The target was a bacterial sulfur carrier protein.

Target sequence: MKLRINGEIREFENNLTNVSELLSALKINSRFVAVELNGKVIYKEDFDKTLIKEGDKVEVVSFVGGG

Starting nanobody, numbered sequentially along the chain: QVQLQESGGGLVMTGGSLRLSCAVSGRIDSNYFFAWFRQAPGKEREFVSGMLAPGSGTYSADSVKDRFTISRDKTKNTVYLQMNSLKPEDTAVYYCAALRISQASSLDSPSSYAYWGQGTQVTVSS

The predicted pose of the binder on its target:
């Protein structure tokens, strides 16, 4: 599966189903993450319900420093 | 374009409370994240608390998470920071800031924020 993540094409060995699986594959373990899928903000309660397709555009922003 | 203006700072005793306000003007859509930063003399600006523009996604730094609460009133286009149990180490200039999610590299880096208010001073005395 190929996705555009933060402006760069990323290829994943397995097909990802939803936003939660994408965040796990990116190894994002921040206490808060902002996700925009194809221009639309996705809330944490919808991560499991929001499907991802080949070629989707995803912006992922989190906290870099410790909190 | 987004414009931000803080108010509500002042002098308060240890253990006291203040509510900061950030008046927001300009075009706001759901893709914005609002944050409060603070800067004490001789230190870098540090993230305090932030929220997604639609209202339900909030996060506060560990040092303030039990004492400070960020909120937003969409009808008044105002972001608030409720500060309780204030300590002398909370003394700083507090800044309201905004970023668009698609244009940011991190939520806690000041360089990711395109829009800033002028700041409001909070002084906590013992």
């Amino acid at each position: 599966m190929k996705l555009r993540i933060n402006g760069e094409i990323r290829e994943f060995e397995n097909n990802l189903t939803n936003v939660s699986e994408l965040l796990s594959a990116l190894k994002i373990n921040s206490r808060f993450v902002a996700v925009e899928l194809n221009g639309k903000v996705i809330y944490k309660e919808d991560f499991d319900k929001t499907l991802i397709k080949e070629g989707d555009k995803v912006e992922v922003v989190s906290f870099v420093g410790g909190g | 374009q987004v414009q931000l203006q803080e108010s509500g700072g002042g002098l308060v005793m240890t253990g006291g409370s203040l509510r900061l306000s950030c008046a927001v003007s300009g075009r706001i859509d759901s893709n914005y994240f609002f944050a409060w930063f603070r800067q004490a003399p001789g230190k870098e600006r540090e993230f305090v608390s932030g929220m997604l523009a639609p209202g339900s996604g909030t996060y506060s730094a560990d040092s303030v998470k039990d004492r400070f609460t960020i909120s937003r009133d969409k009808t008044k286009n105002t972001v608030y920071l409720q500060m309780n149990s204030l300590k002398p180490e909370d003394t700083a200039v507090y800044y309201c800031a905004a970023l668009r999610i698609s244009q940011a590299s991190s939520l806690d880096s000041p360089s990711s924020y395109a829009y800033w208010g002028q700041g409001t001073q909070v002084t906590v005395s013992s």

All structures and binding effects described here were computed, not measured.

## Round 1: Position 59

Y59->I improved predicted binding over the starting design and became the parent sequence. In CDR2, the tyrosine had rested against the target's R31, F32 and F63, and isoleucine kept those partners. This suggested that a compact hydrophobic side chain was enough for the largely aromatic patch.

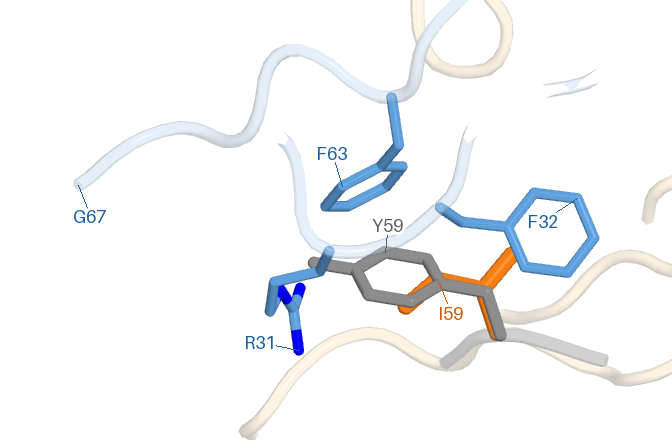
Y59->I near the target's R31, F32, F63 and G67, with the old side chain gray, the new one orange and target residues blue. Throughout, dashed lines are the polar contacts of just the one model drawn; only those that persist from model to model count as bonds in the text.

## Round 2: Positions 30 and 110

Predicted affinity rose after S30->D/P110->V, and both replacements were carried forward. Position 30 in CDR1 only grazed the target's V41 before and after, while position 110 in CDR3 made no lasting contact. The nanobody's L107 newly reached the target's A34, so the benefit may have been indirect.

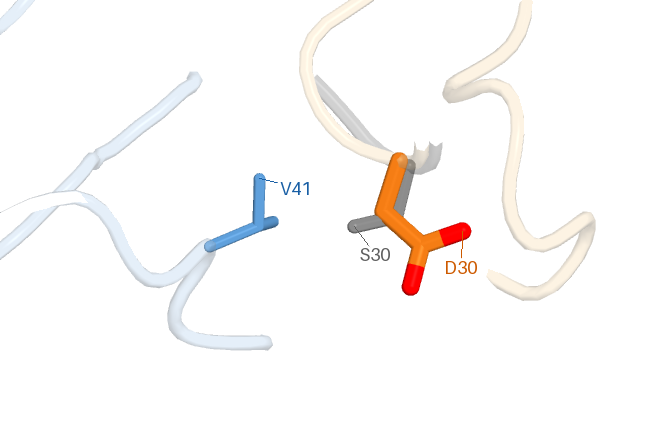
S30->D beside the target's V41.

## Round 3: Positions 33, 107 and 108

For F33->V/L107->F/D108->G, computed binding was far weaker, and no reliable complex emerged. In the parent sequence, F33 in CDR1 lay against the target's F32. In CDR3, L107 nestled among the target's F32, A34, V61 and S62, while D108 hydrogen-bonded to the backbone of V64 and G65. Any of these disruptions could have mattered.

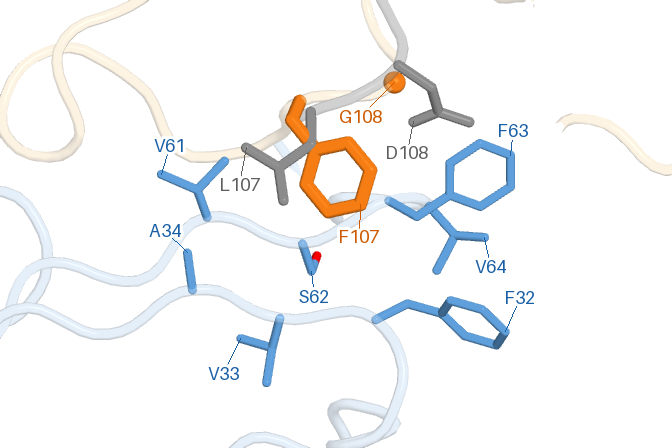
L107->F/D108->G with the target's F32 to A34 and V61 to V64.

## Round 4: Positions 101 and 107

I101->R/L107->Y sharply worsened predicted binding and left the nanobody's placement uncertain. Both original CDR3 residues had touched the target's A34. A charged arginine and a bulky, more polar tyrosine plausibly suited that greasy surface poorly, though their effects could not be separated.

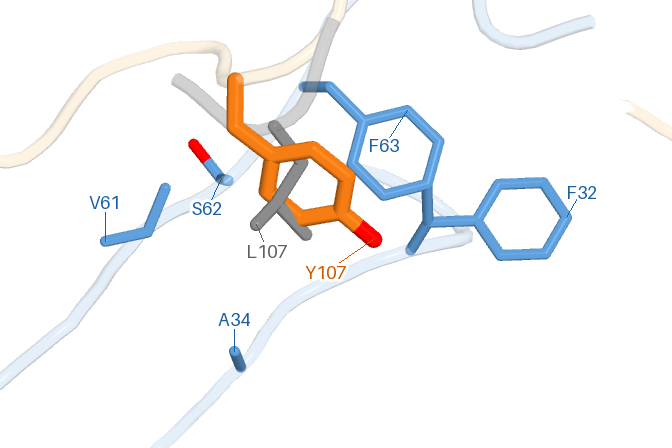
L107->Y among the target's F32, A34, V61, S62 and F63.

## Round 5: Positions 31 and 108

Expected affinity fell steeply after N31->V/D108->N, with no dependable binding geometry. N31 in CDR1 had hydrogen-bonded to the target's E36, which a valine side chain cannot do. Asparagine at 108 also removed a negative charge well suited to the target's backbone NH groups.

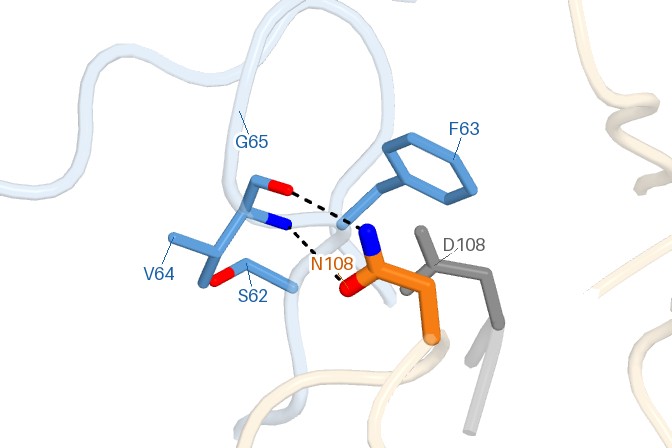
D108->N beside the target's S62 to G65.

## Round 6: Positions 58, 106 and 107

Modelling T58->R/S106->N/L107->F gave much weaker binding. Position 58 in CDR2 still only brushed the target's F32, while N106 settled against V64 and F107 added F63 to leucine's partners. However, the nanobody's I101 lost the target's A34, and S102 lost E59. The larger residues may have displaced the rest of CDR3.

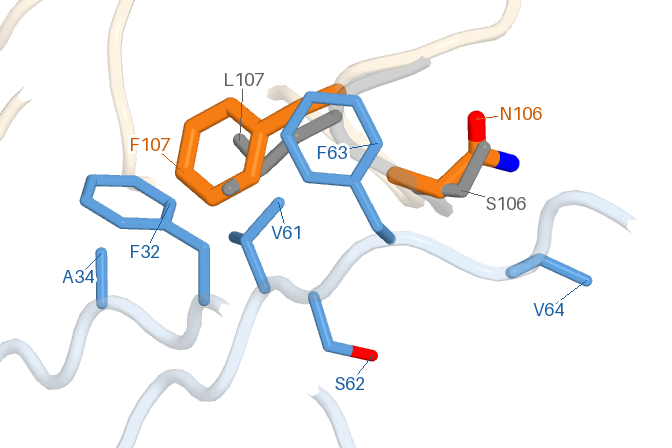
S106->N/L107->F with the target's F32, A34 and V61 to V64.

## Round 7: Positions 31, 104 and 108

N31->S/A104->F/D108->Y was predicted to bind far worse than the parent sequence and yielded no trustworthy complex. Serine shortened the side chain that had reached the target's E36. In CDR3, large rings replaced the alanine against the target's V61 and the aspartate at V64 and G65, so crowding and lost hydrogen bonds were both possible causes.

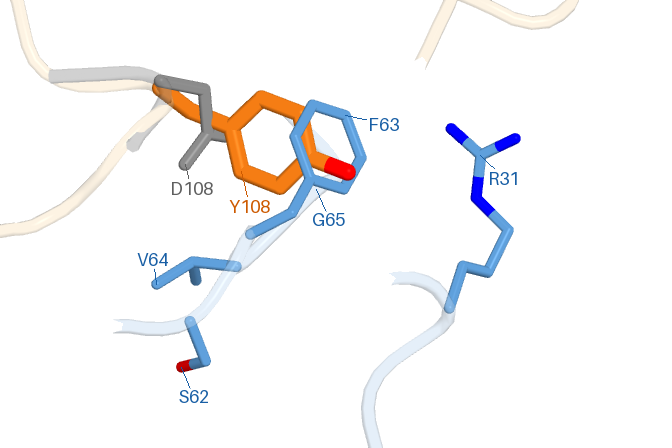
D108->Y, laid onto the parent's pose, near the target's R31 and S62 to G65.

## Round 8: Positions 54, 57 and 103

Predicted affinity rose greatly after P54->G/G57->S/Q103->E, and all three entered the parent sequence. In CDR2, proline had leaned on the target's Y43, which glycine merely grazed, and position 57 stayed at the fringe of F32. Position 103 in CDR3 had no stable partner either way. The contacts did not explain the gain, though altered CDR2 flexibility may have contributed.

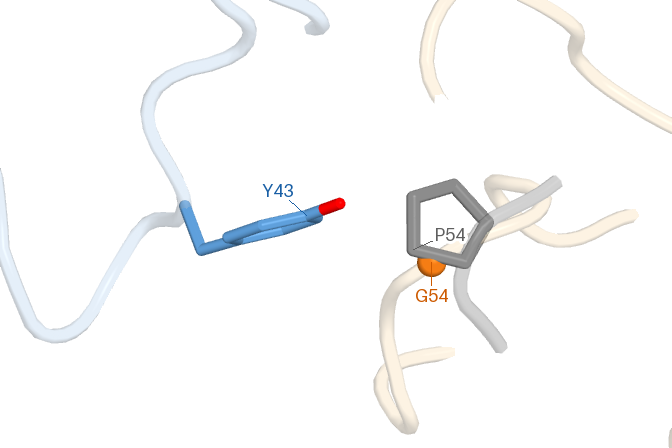
P54->G beside the target's Y43.

## Round 9: Position 54

Computed binding was much weaker for G54->T. Threonine made fuller contact with the target's Y43, but the nanobody's A104 lost the target's V61, and L107 lost A34. Adding a side chain here may have changed the CDR2 loop or tilted the nanobody at CDR3's expense.

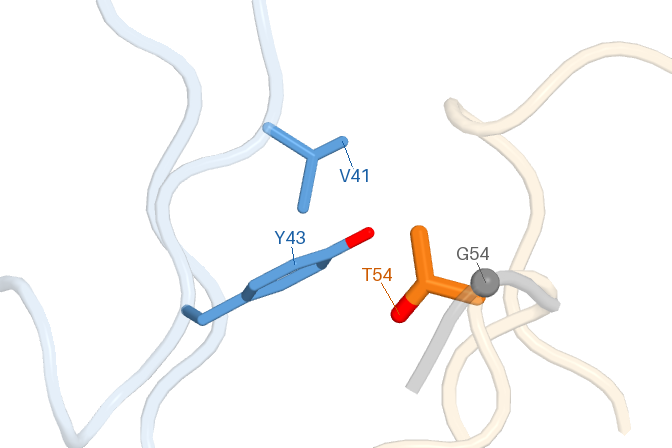
G54->T near the target's V41 and Y43.

## Round 10: Position 107

L107->F alone severely weakened predicted binding, and the complex could not be modelled with confidence. Leucine had fitted among the target's F32, A34, V61 and S62 while making a backbone-to-backbone hydrogen bond with S62. Phenylalanine is also hydrophobic, so size or shape was the likely problem. This replacement may have sufficed to sink rounds 3 and 6.

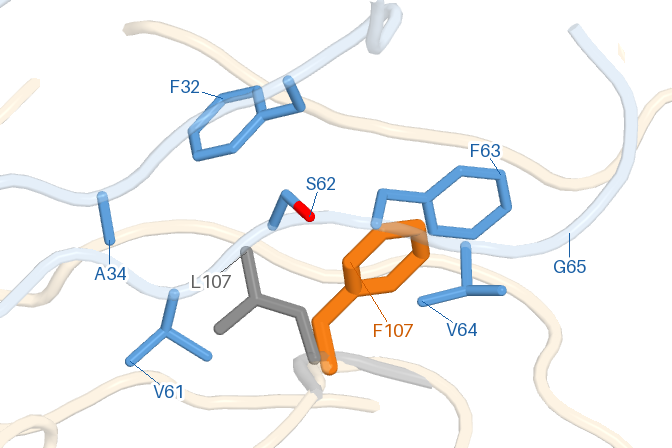
L107->F, laid onto the parent's pose, among the target's F32, A34 and V61 to G65.

## Round 11: Position 59

Expected affinity was about the same after I59->V, and the parent sequence kept isoleucine. The shorter valine no longer reached the target's R31 but still met F32 and F63. Those aromatic partners appeared to be the ones that mattered here.

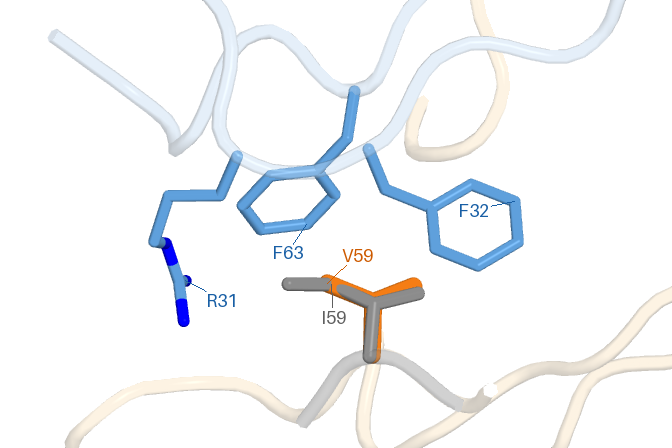
I59->V with the target's R31, F32 and F63.

## Round 12: Position 30

For D30->Y, modelled binding was far weaker. Like aspartate, tyrosine only skimmed the target's V41 and Y43, and elsewhere the backbone hydrogen bond from the nanobody's S60 to the target's R31 disappeared. The ring gained no real contact, but the size of the drop was not well explained.

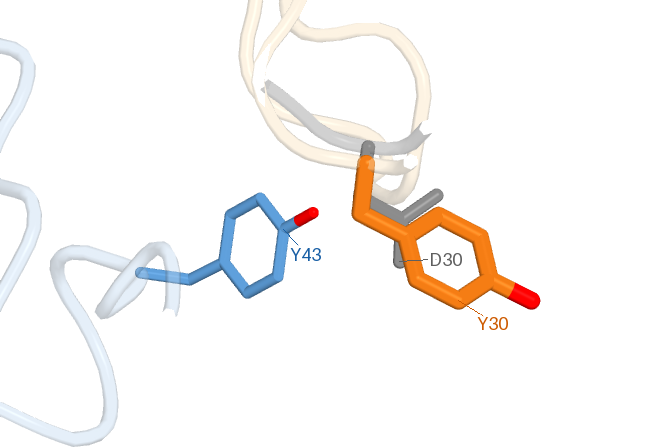
D30->Y beside the target's Y43.

## Round 13: Positions 59 and 107

I59->Y/L107->F left predicted binding far below that of the parent sequence. Tyrosine added a hydrogen bond to the backbone of the target's G67, and phenylalanine reached F63. Meanwhile, the nanobody's N31 and S60 lost hydrogen bonds to the target's G39 and R31, and S102 left E59. Local gains seemed to come at the cost of the wider fit.

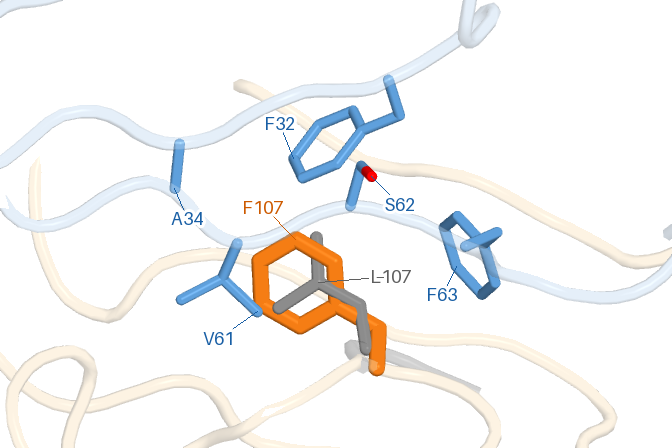
L107->F among the target's F32, A34, V61, S62 and F63.

## Round 14: Position 106

Predicted affinity dropped heavily after S106->W. The CDR3 serine had only lightly touched the target's V61, S62 and V64, whereas tryptophan pressed against S62, F63 and V64. The neighboring L107 gained the target's F63 but lost A34, suggesting that the large ring had nudged the leucine out of place.

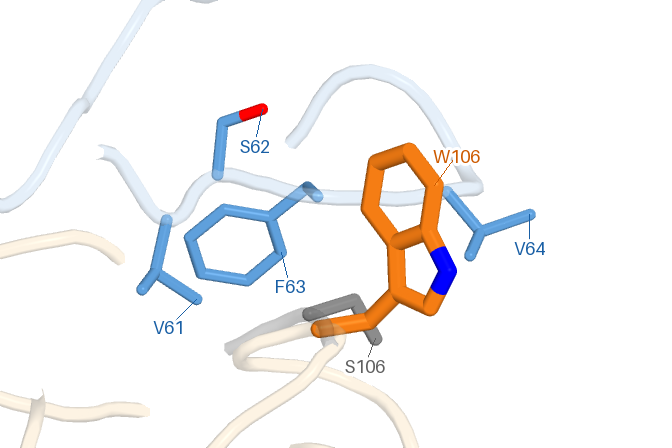
S106->W against the target's V61 to V64.

## Round 15: Positions 33 and 108

F33->T/D108->W gave much weaker computed binding and no convincing docked structure. Threonine removed the ring that had met the target's F32, and tryptophan could not accept aspartate's hydrogen bonds from V64 and G65. Either loss could have been responsible.

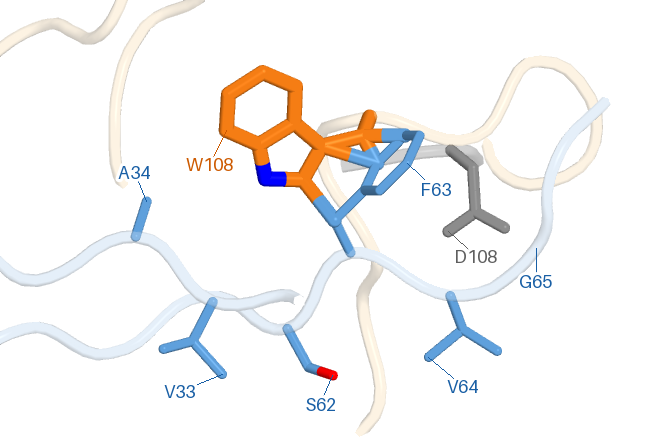
D108->W near the target's V33, A34 and S62 to G65.

## Round 16: Positions 59, 106 and 107

Predicted binding deteriorated badly with I59->Y/S106->N/L107->F, and the nanobody's position was unresolved. All three replacements enlarged side chains around the target's F32 and V61 to V64. Two had already fared poorly individually: Y59 trailed isoleucine in round 1, and F107 trailed leucine in round 10.

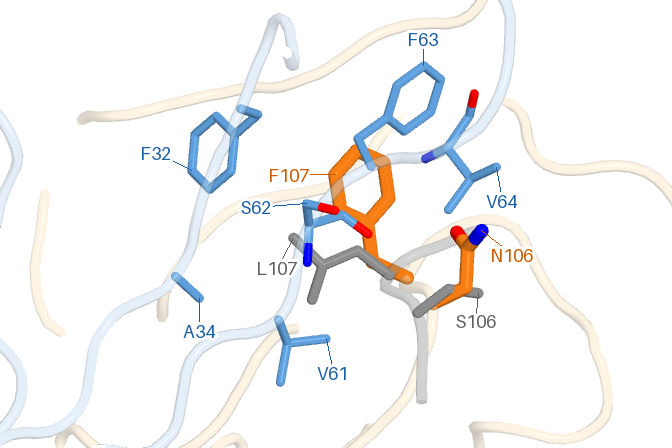
S106->N/L107->F, laid onto the parent's pose, with the target's F32, A34 and V61 to V64.

## Round 17: Positions 30 and 54

Expected affinity declined after D30->S/G54->F. Serine sat more closely against the target's V41 than aspartate had, while phenylalanine, like glycine, scarcely reached Y43. The contacts offered no clear cause, although both replacements undid parts of earlier improvements.

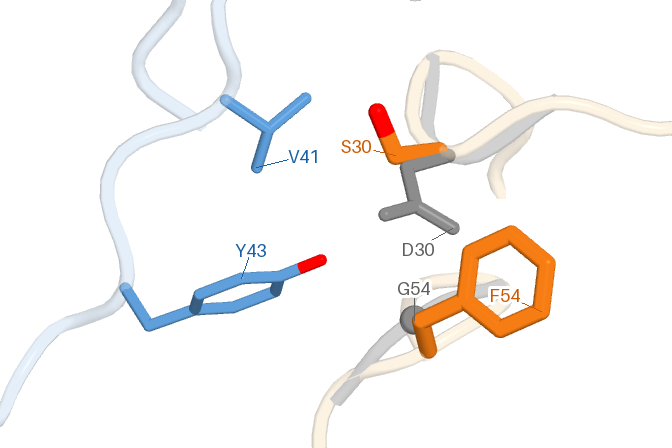
D30->S/G54->F near the target's V41 and Y43.

## Round 18: Positions 59, 107 and 108

Modelled binding was far weaker for I59->L/L107->A/D108->N. L59 kept isoleucine's partners. A107 retained the backbone hydrogen bond to the target's S62 but otherwise touched only F32, and N108 bonded to V64 but no longer to G65. New contacts elsewhere, including a hydrogen bond from the nanobody's D30 to the target's Y43, apparently could not offset the looser CDR3 grip.

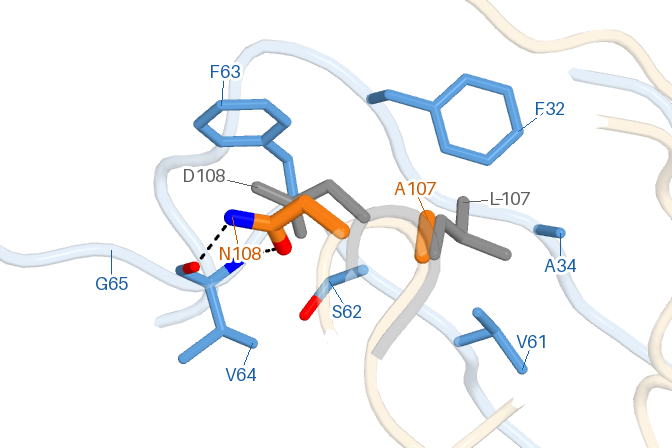
L107->A/D108->N with the target's F32, A34 and V61 to G65.

## Round 19: Position 102

S102->M greatly reduced predicted binding. Methionine touched the target's E59 as serine had, but the nanobody's N31 lost its hydrogen bond to the target's E36, and L107 lost A34. A long, greasy side chain may have been awkward in this acidic part of CDR3's footprint.

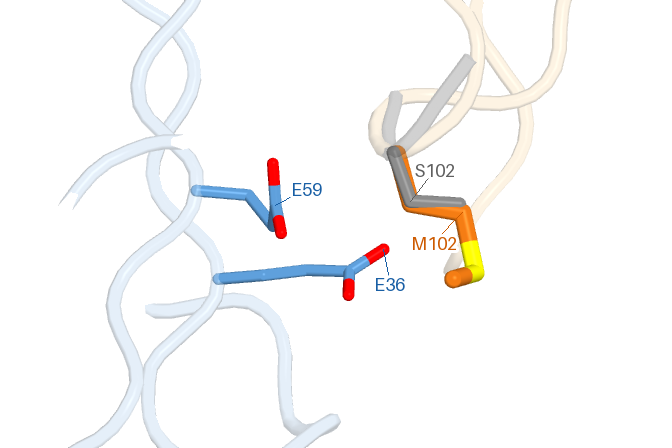
S102->M near the target's E36 and E59.

## What the predictions favored

The best design came from round 8. It carried S30->D/P54->G/G57->S/Y59->I/Q103->E/P110->V and was predicted to bind far better than the starting nanobody, with a confidently modelled interface.

Final sequence: QVQLQESGGGLVMTGGSLRLSCAVSGRIDDNYFFAWFRQAPGKEREFVSGMLAGGSSTISADSVKDRFTISRDKTKNTVYLQMNSLKPEDTAVYYCAALRISEASSLDSVSSYAYWGQGTQVTVSS

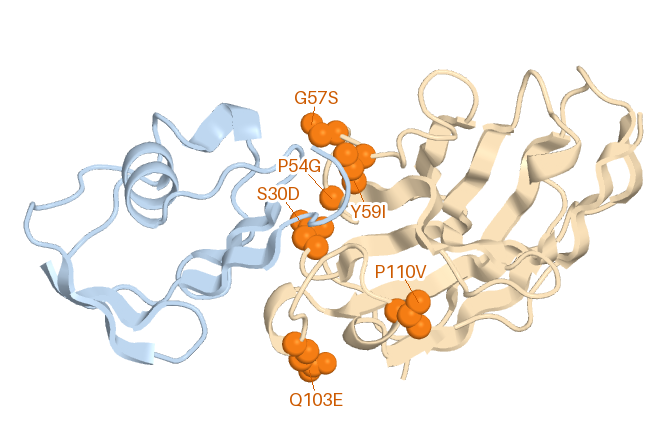
The final complex, with the target pale blue, the nanobody pale orange and side chains that differ from the start as orange spheres.

The predictions favored a close hydrophobic fit around the target's F32, A34, V61 and F63. The nanobody's L107 was central, supported by F33, F47, L52, I101, A104 and an isoleucine or valine at 59.

Polar residues framed that core. The nanobody's D108 bonded to the backbone of the target's V64 and G65, N31 engaged the target's E36 and G39, and D62 formed a salt bridge with the target's R31. Every variant that replaced N31 or D108 fared much worse, though always alongside other changes.

Above all, the predictions argued against extra bulk. They preferred leucine to phenylalanine at nanobody position 107, serine at 102 and 106, glycine at 54 and aspartate over tyrosine at 30. Larger side chains that gained local contacts repeatedly lost others across the interface.